# Editing an antibody Fv against the FKBP3 basic tilted helix bundle

The target was an FKBP3 basic tilted helix bundle domain-containing protein from Boreoeutheria, and the sequence used may represent one domain of it.

Target sequence: MAAAVPQRAWTVEQLRSEQLPKKDIIKFLQDHGSDSFLAEHKLLGNIKNVAKTANKDHLVTAYNHLFESKVTFQGY

The binder was an antibody Fv, made of heavy chain (HC) and light chain (LC) variable domains.

Starting design: VH: QITLKESGPTLVKPTQTLTLTCTFSGFSLRNGTISVSWIRQPPGKALEWLALIYGKIPPQNNPSLKSRLTVTKDTSKNQVVLTMTNMDPVDTATYYCARDTNEPSFDYWGQGTLVTVSS VL: DIQMTQSPSSLSTSVGDRVTITCRASQGISDELAWYQQKPGKAPKLLIYEASTLHSGVASRFSGSGSGTDFTFTISSLQPEDVATYFCQQDDAFPETFGQGTKLEIK

This is the structural model for those sequences.
């Protein structure tokens, strides 16, 4: 089987929750995104430095884009 | 063994450009999550972060000095170069390079090099 | 820029004493604070990061606590080799900024 598309770990509500730190979202995106995806979203670099510049809206956008780009090749 | 070492001139005249090289071993900037920073310490004063650079993305400079700073790298030689223009006596400091990763702040430092800016 | 203010600026005490140094940030930095030790003529040495996490190889007599704006660094029992300047550093925002330092001496 080709590499599996990652499952969504969080809902949008959970992503915006104060209980989910930005660093956890950034780590997920870095673990699953390609270098070109990460560069496009300005998510390259170490997690603590990325967290200094990325806000929650930025991370939600990147999170949704990750799944849109990967899902497009599976069902359609 | 992780090591970093600064090299370059120790005396610079006002208005001249300073060029310092950080040579490191035991890690690589090819790992896109590791960066090298330049940090200086004027005698008897607090440390000041100057800039950082990764292997795959543009460097980031302290906004207070950004027009004076250029940071470049040679990933294959494990080197990072700081260039600082229009030096002034207030820029007299010990200049350090330091490693930064996803875990702690600056976990490994070079020994530092004192740069004196004087006529 | 986030300003880091340390207290006291210097401290003289005896071997075996408990040492407490404080650091205040000009705005909330959650737990993004590190503590360093610096001896004369040497580079800083990382002791603690994320306010309370002891860096690998650092003696257990060193500890840190706090979150938000107020942070504390403690040496539980001062040793002769602990004579140094200690500073905090915020790692929450660019540019990272450092406290002015606390010079620790033995009576």
């Amino acid at each position: 089987m080709a590499a599996a598309v990652p499952q969504r770990a969080w809902t949008v509500e959970q992503l915006r929750s104060e209980q989910l730190p930005k660093k956890d979202i950034i780590k997920f995106l870095q673990d699953h995104g390609s270098d070109s995806f990460l560069a496009e979203h300005k998510l390259l670099g170490n997690i603590k430095n990325v967290a200094k510049t990325a806000n929650k809206d930025h991370l939600v956008t990147a999170y949704n884009h990750l799944f849109e780009s990967k899902v497009t090749f599976q069902g359609y | 063994q992780i090591t970093l070492k600064e090299s370059g001139p120790t005396l610079v005249k006002p208005t001249q450009t300073l060029t310092l090289t950080c040579t490191f071993s035991g890690f690589s900037l090819r790992n896109g999550t590791i960066s090298v920073s330049w940090i200086r310490q004027p005698p008897g004063k607090a440390l000041e972060w100057l800039a950082l650079i990764y292997g795959k993305i543009p460097p980031q400079n302290n906004p207070s000095l950004k027009s004076r700073l250029t940071v470049t790298k040679d990933t294959s030689k494990n080197q990072v170069v700081l260039t600082m223009t229009n030096m002034d006596p207030v820029d007299t400091a010990t200049y350090y390079c330091a490693r930064d990763t996803n875990e702690p702040s600056f976990d490994y430092w070079g020994q530092g090099t004192l740069v004196t800016v004087s006529s | 820029d986030i300003q880091m203010t340390q207290s006291p600026s210097s401290l003289s005490t005896s071997v075996g004493d408990r040492v407490t140094i404080t650091c205040r940030a000009s705005q909330g930095i959650s737990d993004e604070l590190a503590w360093y030790q610096q001896k004369p003529g040497k580079a800083p040495k990382l002791l603690i990061y994320e306010a309370s996490t002891l860096h690998s190889g650092v003696a257990s007599r060193f500890s840190g606590s706090g979150s938000g704006t107020d942070f504390t660094f403690t040496i539980s029992s001062l040793q002769p080799e602990d004579v140094a300047t200690y500073f905090c550093q915020q790692d929450d925002a660019f540019p990272e900024t450092f406290g002015q330092g606390t010079k620790l001496e033995i009576k």

The site on the target comprised a loop (L44, G45 and N46) and the helical residues K23, D35, I47, K48, N49, K52 and T53. Binder residues are labelled HC or LC, and residues without a chain label belong to the target. Numbering is sequential along each chain and follows no antibody scheme.

Structures and outcomes alike came from computational prediction, and none was measured in an assay. Each variant was made from, and compared with, the best design so far, called the template.

## Variant 1: LC A93N

LC A93, in CDR-L3, only grazed K52. Replacing it with asparagine was predicted to make little difference, and the template was kept. The asparagine stayed just as peripheral. Elsewhere, the salt bridge from LC E50 to K23 disappeared without evident cost.

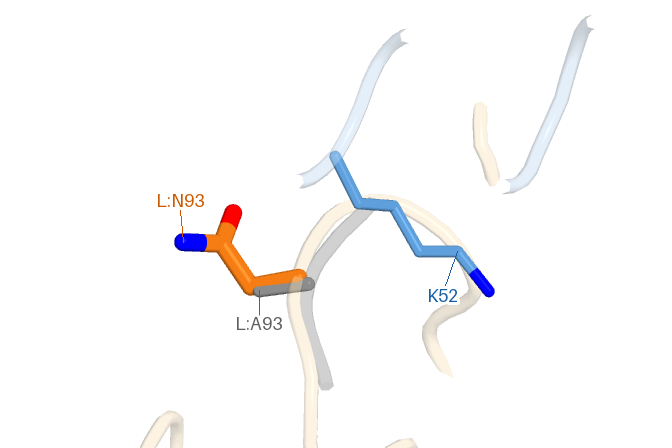
LC A93N beside K52, with the old side chain in gray, the new one in orange and the target in blue. Throughout, dashed lines are the polar contacts of just the one model drawn; the text goes by what most predictions agree on, which may be fewer bonds.

## Variant 2: HC N102T and LC A93H

Threonine replaced HC N102 in CDR-H3, which lay against N46 and I47 and hydrogen-bonded to the I47 backbone. Histidine replaced LC A93 near K52. The pair was expected to hurt and was dropped. The binder could not be placed reliably, leaving no contacts to show which edit was responsible.

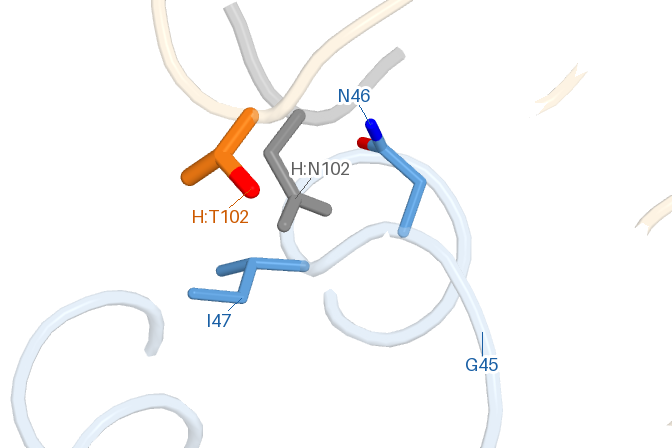
HC N102T with target residues G45, N46 and I47.

## Variant 3: HC Y54R and LC D91P

HC Y54, in CDR-H2, rested on G45 and hydrogen-bonded to N49 and the N46 backbone. LC D91, in CDR-L3, formed salt bridges with K48 and K52. With arginine and proline in their respective places, the variant was a far poorer predicted binder and was discarded. Its position on the target was uncertain. Adding a positive charge and removing a negative one plausibly suited this lysine-rich surface badly, and proline may also have distorted the loop.

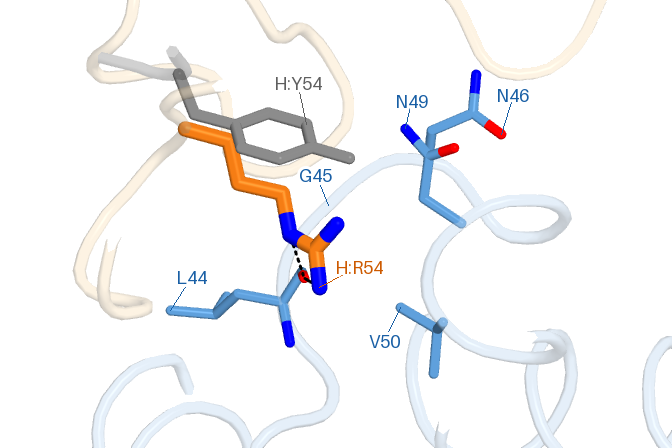
HC Y54R with target residues L44, G45, N46, N49 and V50.

## Variant 4: HC T101D and LC D92Y

HC T101, whose backbone hydrogen-bonded to N46, became aspartate, while LC D92, at the fringe of K52, became tyrosine. The predicted effect was neutral, so neither edit was kept. HC D101 lost the hydrogen bond, and LC Y92 hardly reached K52. That single backbone bond appeared dispensable in this setting.

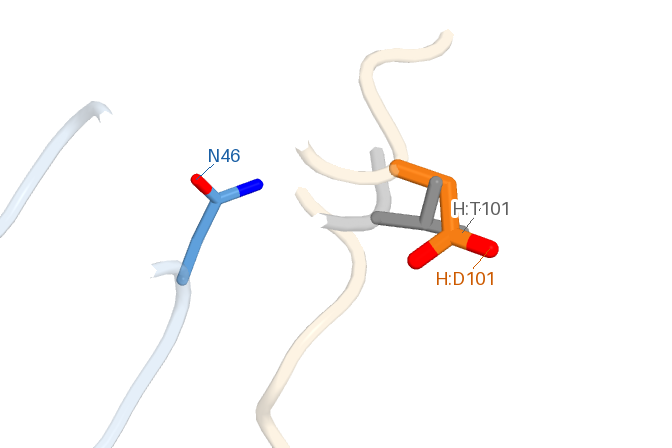
HC T101D beside target N46.

## Variant 5: HC P104T

HC P104, in CDR-H3, made only glancing contact with K48. Threonine there left predicted affinity about the same, and the template stood. The backbone of HC T104 hydrogen-bonded to K48, and HC Y54 gained packing against N46, but these extra contacts brought no clear advantage.

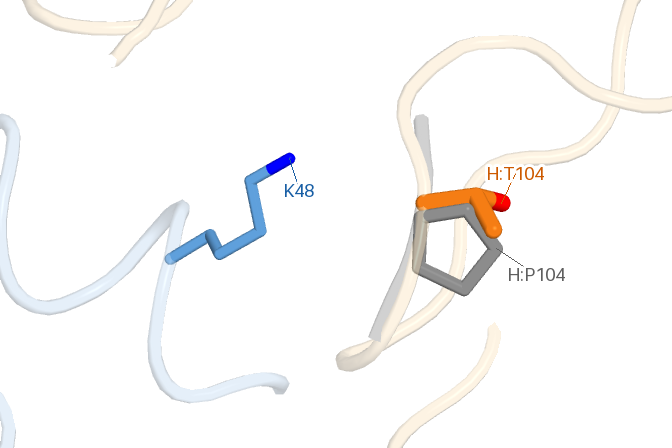
HC P104T beside target K48.

## Variant 6: HC Y54I and LC D91N

Isoleucine replaced HC Y54, the hydrogen-bonding partner of N46 and N49, and asparagine replaced LC D91, which bridged K48 and K52. By the model, this variant was less likely to bind, and it was set aside. No dependable arrangement of the complex emerged. An isoleucine side chain cannot hydrogen-bond, and asparagine keeps aspartate's shape without its charge, so either loss could have mattered.

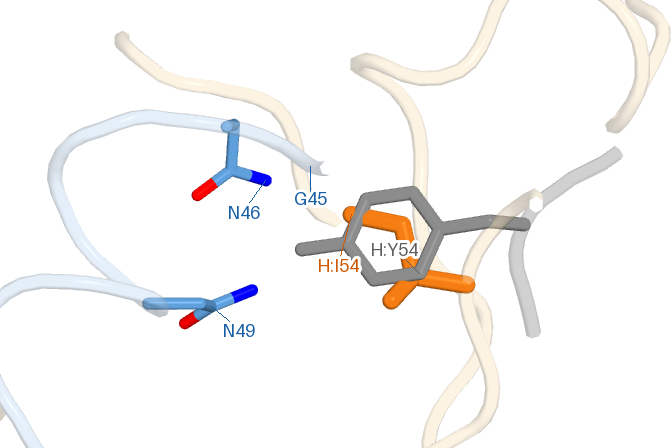
HC Y54I with target residues G45, N46 and N49.

## Variant 7: HC Y54E and LC E32Y

HC Y54, in contact with G45, N46 and N49, became glutamate. LC E32, a CDR-L1 residue salt-bridged to K23, became tyrosine. Together the edits were expected to enhance affinity, and this variant became the template.

HC E54 kept both hydrogen bonds and leaned on N46 instead of G45, while LC Y32 lay against K23. The HC P104 backbone gained a hydrogen bond to K48, though HC D100 lost one to N49 and HC N102 lost its packing with N46. Glutamate may have suited the site by combining hydrogen bonding with negative charge, but its effect was not isolated.

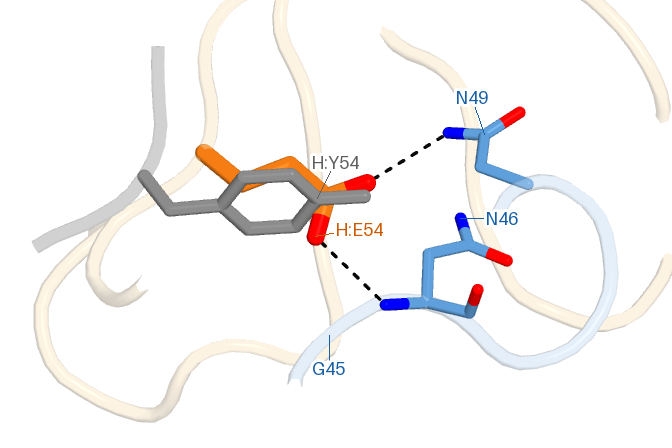
HC Y54E with target residues G45, N46 and N49.

## Variant 8: LC A93Y

LC A93, still at the margin of K52, was changed to tyrosine. This was expected neither to help nor to hurt, and alanine stayed. Even the large ring scarcely met K52, suggesting that the position offered little access to the target.

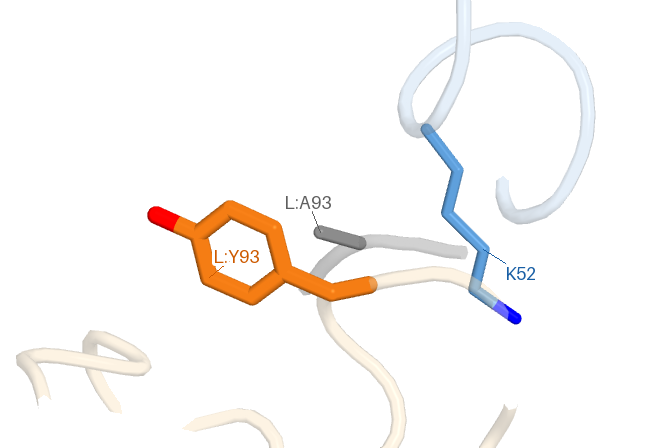
LC A93Y beside target K52.

## Variant 9: HC I57A

HC I57, in CDR-H2, sat against L44 and was shortened to alanine. The predicted effect was positive, and the edit entered the template. Alanine still contacted L44, while HC E54 lost its packing against N46. These contacts did not explain the gain, although a smaller side chain may have let the loops fit together more easily.

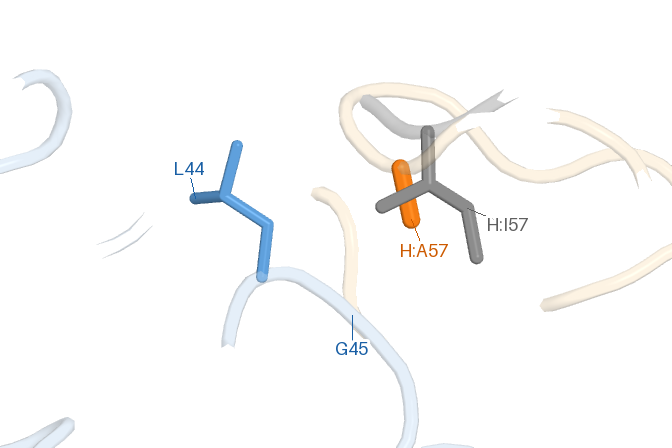
HC I57A with target residues L44 and G45.

## Variant 10: HC N102E and HC E103D

Glutamate replaced HC N102, which touched I47 and hydrogen-bonded to its backbone, and aspartate replaced HC E103, which brushed K48. The result was a comparable predicted binder and was not adopted. HC E102 retained the packing without the hydrogen bond, and HC D103 remained marginal. Loss of that bond alone therefore seemed an unlikely explanation for variant 2.

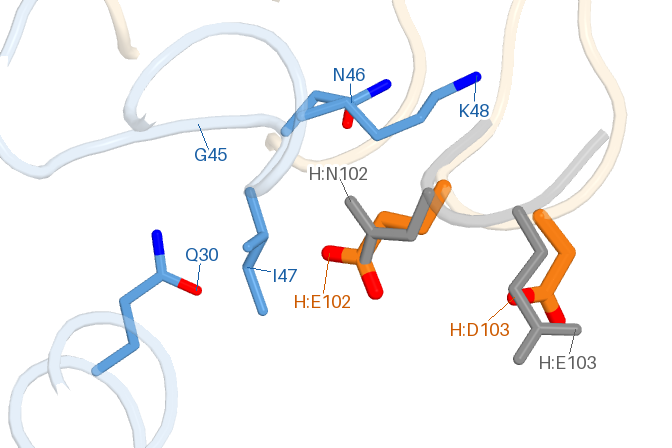
HC N102E and HC E103D with target residues Q30, G45, N46, I47 and K48.

## Variant 11: HC D100S and HC N102E

HC D100, salt-bridged to K48, became serine, and HC N102, the partner of I47, again became glutamate. The model found binding about as likely as before, so the template remained. Both new residues only skimmed the target, while the HC T33 backbone gained a hydrogen bond to N46. That bond may have compensated, or LC D91 may have been a sufficient acidic partner for K48.

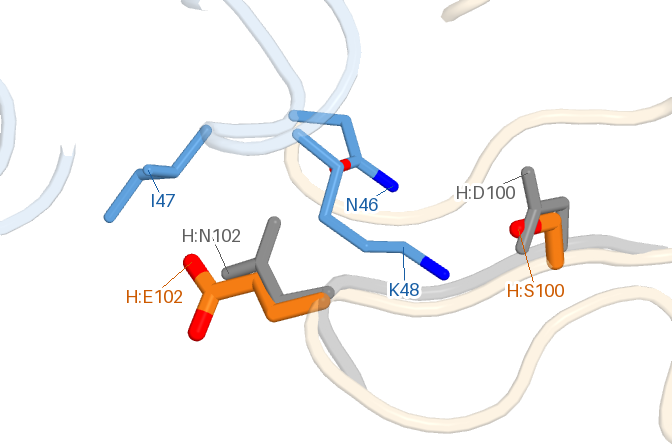
HC D100S and HC N102E with target residues N46, I47 and K48.

## Variant 12: LC F94I

LC F94, in CDR-L3, lay across N49, K52 and T53. Exchanging it for isoleucine was expected to reduce affinity, and phenylalanine was retained. Isoleucine reached only K52. The broad aromatic ring probably covered a stretch of helix that a shorter, branched side chain could not span.

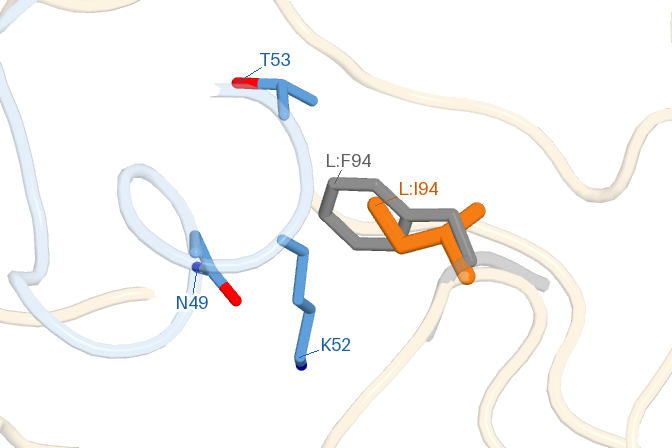
LC F94I with target residues N49, K52 and T53.

## Variant 13: HC G32F

HC G32, in CDR-H1, had minimal contact with G45 and N46. Phenylalanine in its place had no clear predicted effect and was not carried forward. The backbones of HC F32 and HC T33 both gained hydrogen bonds to N46. The ring itself apparently found nothing to rest against.

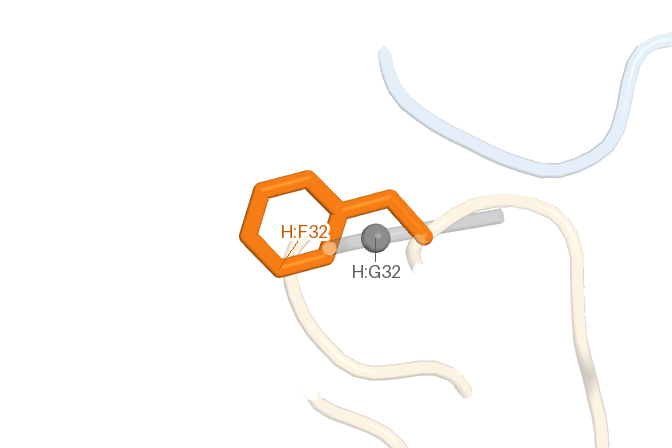
HC G32F, with no target residue near enough to be drawn.

## Variant 14: HC T101M and LC A93I

Methionine replaced HC T101, whose backbone in this template hydrogen-bonded to both N46 and K48. Isoleucine replaced LC A93 at the edge of K52. This gave a poorer predicted binder, and the template was unchanged.

Both hydrogen bonds vanished, as did the one from the HC P104 backbone to K48. Since variant 4 had tolerated losing the N46 bond, a wider disturbance of CDR-H3 around K48 was a plausible cause. A contribution from LC A93I could not be excluded.

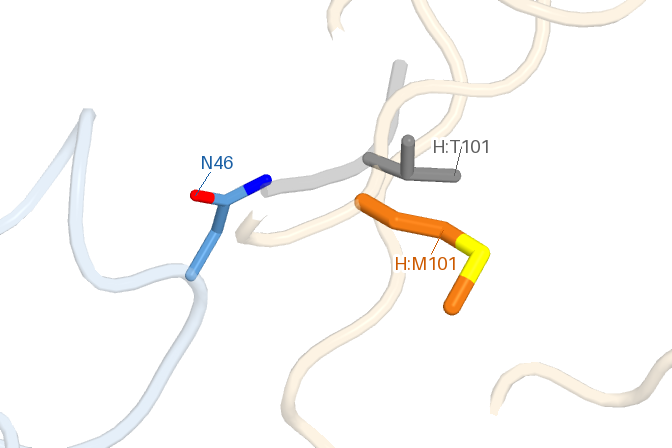
HC T101M beside target N46.

## Variant 15: HC S35R and LC D91I

HC S35, a CDR-H1 residue just within reach of N46 and N49, became arginine. LC D91, paired with K48 and K52, became isoleucine. The predicted effect was strongly negative, and both edits were rejected. The modelled complex was too uncertain to assign contacts. As in variant 3, a basic residue arrived and an acidic one left, probably spoiling the charge match. Arginine may also have crowded the interface.

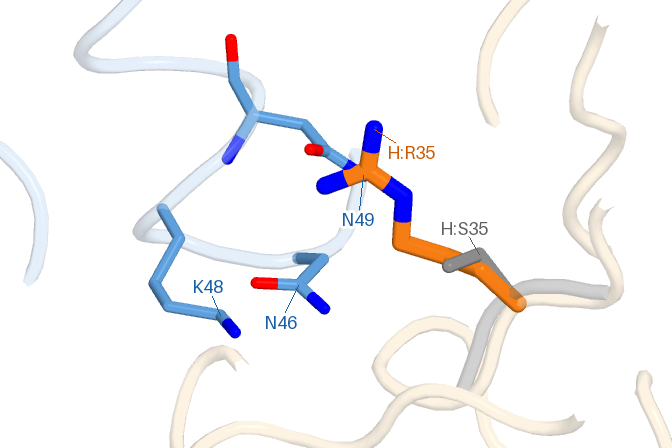
HC S35R, overlaid on the template's pose, with target residues N46, K48 and N49.

## Variant 16: HC P104T and LC Y32E

HC P104, whose backbone hydrogen-bonded to K48, became threonine, and LC Y32, resting on K23, returned to glutamate. The combination was expected to help and became the template.

HC T104 kept the backbone bond, and LC E32 restored the salt bridge to K23. Charge pairing was an attractive explanation because HC P104T alone had been neutral. However, that comparison used an earlier template, so neither edit could take sole credit.

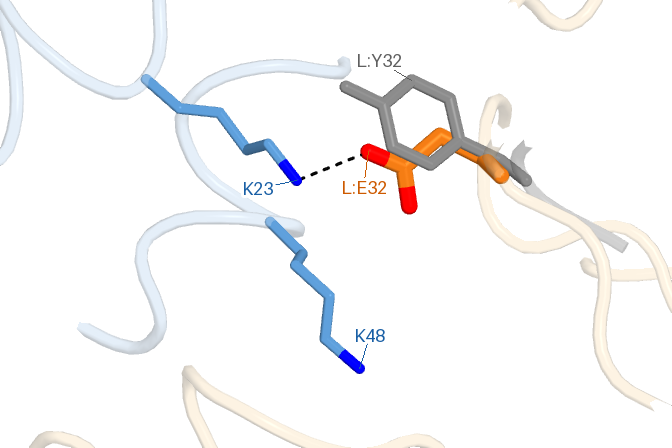
LC Y32E with target residues K23 and K48.

## The resulting design

Variant 16 was the best overall and a far better predicted binder than the start, with moderate confidence in its modelled interface. It carried HC Y54E, HC I57A and HC P104T, while the LC had returned to its starting sequence.

Final design: VH: QITLKESGPTLVKPTQTLTLTCTFSGFSLRNGTISVSWIRQPPGKALEWLALIEGKAPPQNNPSLKSRLTVTKDTSKNQVVLTMTNMDPVDTATYYCARDTNETSFDYWGQGTLVTVSS VL: DIQMTQSPSSLSTSVGDRVTITCRASQGISDELAWYQQKPGKAPKLLIYEASTLHSGVASRFSGSGSGTDFTFTISSLQPEDVATYFCQQDDAFPETFGQGTKLEIK

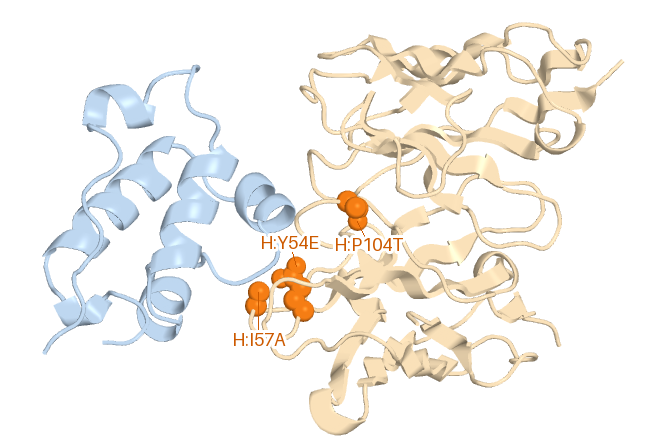
The final complex, with the target in pale blue, the binder in pale orange and side chains that differ from the start as orange spheres.

## What the target wanted from a binder

The predictions favored acidic side chains facing the target's lysines: LC E32 and LC E50 at K23, LC D91 between K48 and K52, and LC E96 at K52. HC D100 also paired with K48 but appeared replaceable. HC K56, never edited, supplied the opposite pairing with D35.

Around the target loop, the preferred design had glutamate at HC 54 to accept hydrogen bonds from N46 and N49, a small serine at HC 35 beside N49, and alanine at HC 57 against L44. The backbones of HC T101 and HC T104 held K48, and HC N102 met I47. On the helix, the aromatic ring of LC F94 was favored over isoleucine.

The predictions argued most strongly against removing the acid at LC 91 while adding arginine at HC 35 or HC 54. Every variant lacking LC D91 fared worse, although each carried a second edit. Loosening the CDR-H3 backbone's hold on K48 also looked unfavorable, and extra bulk at HC 32 or LC 93 offered no predicted benefit.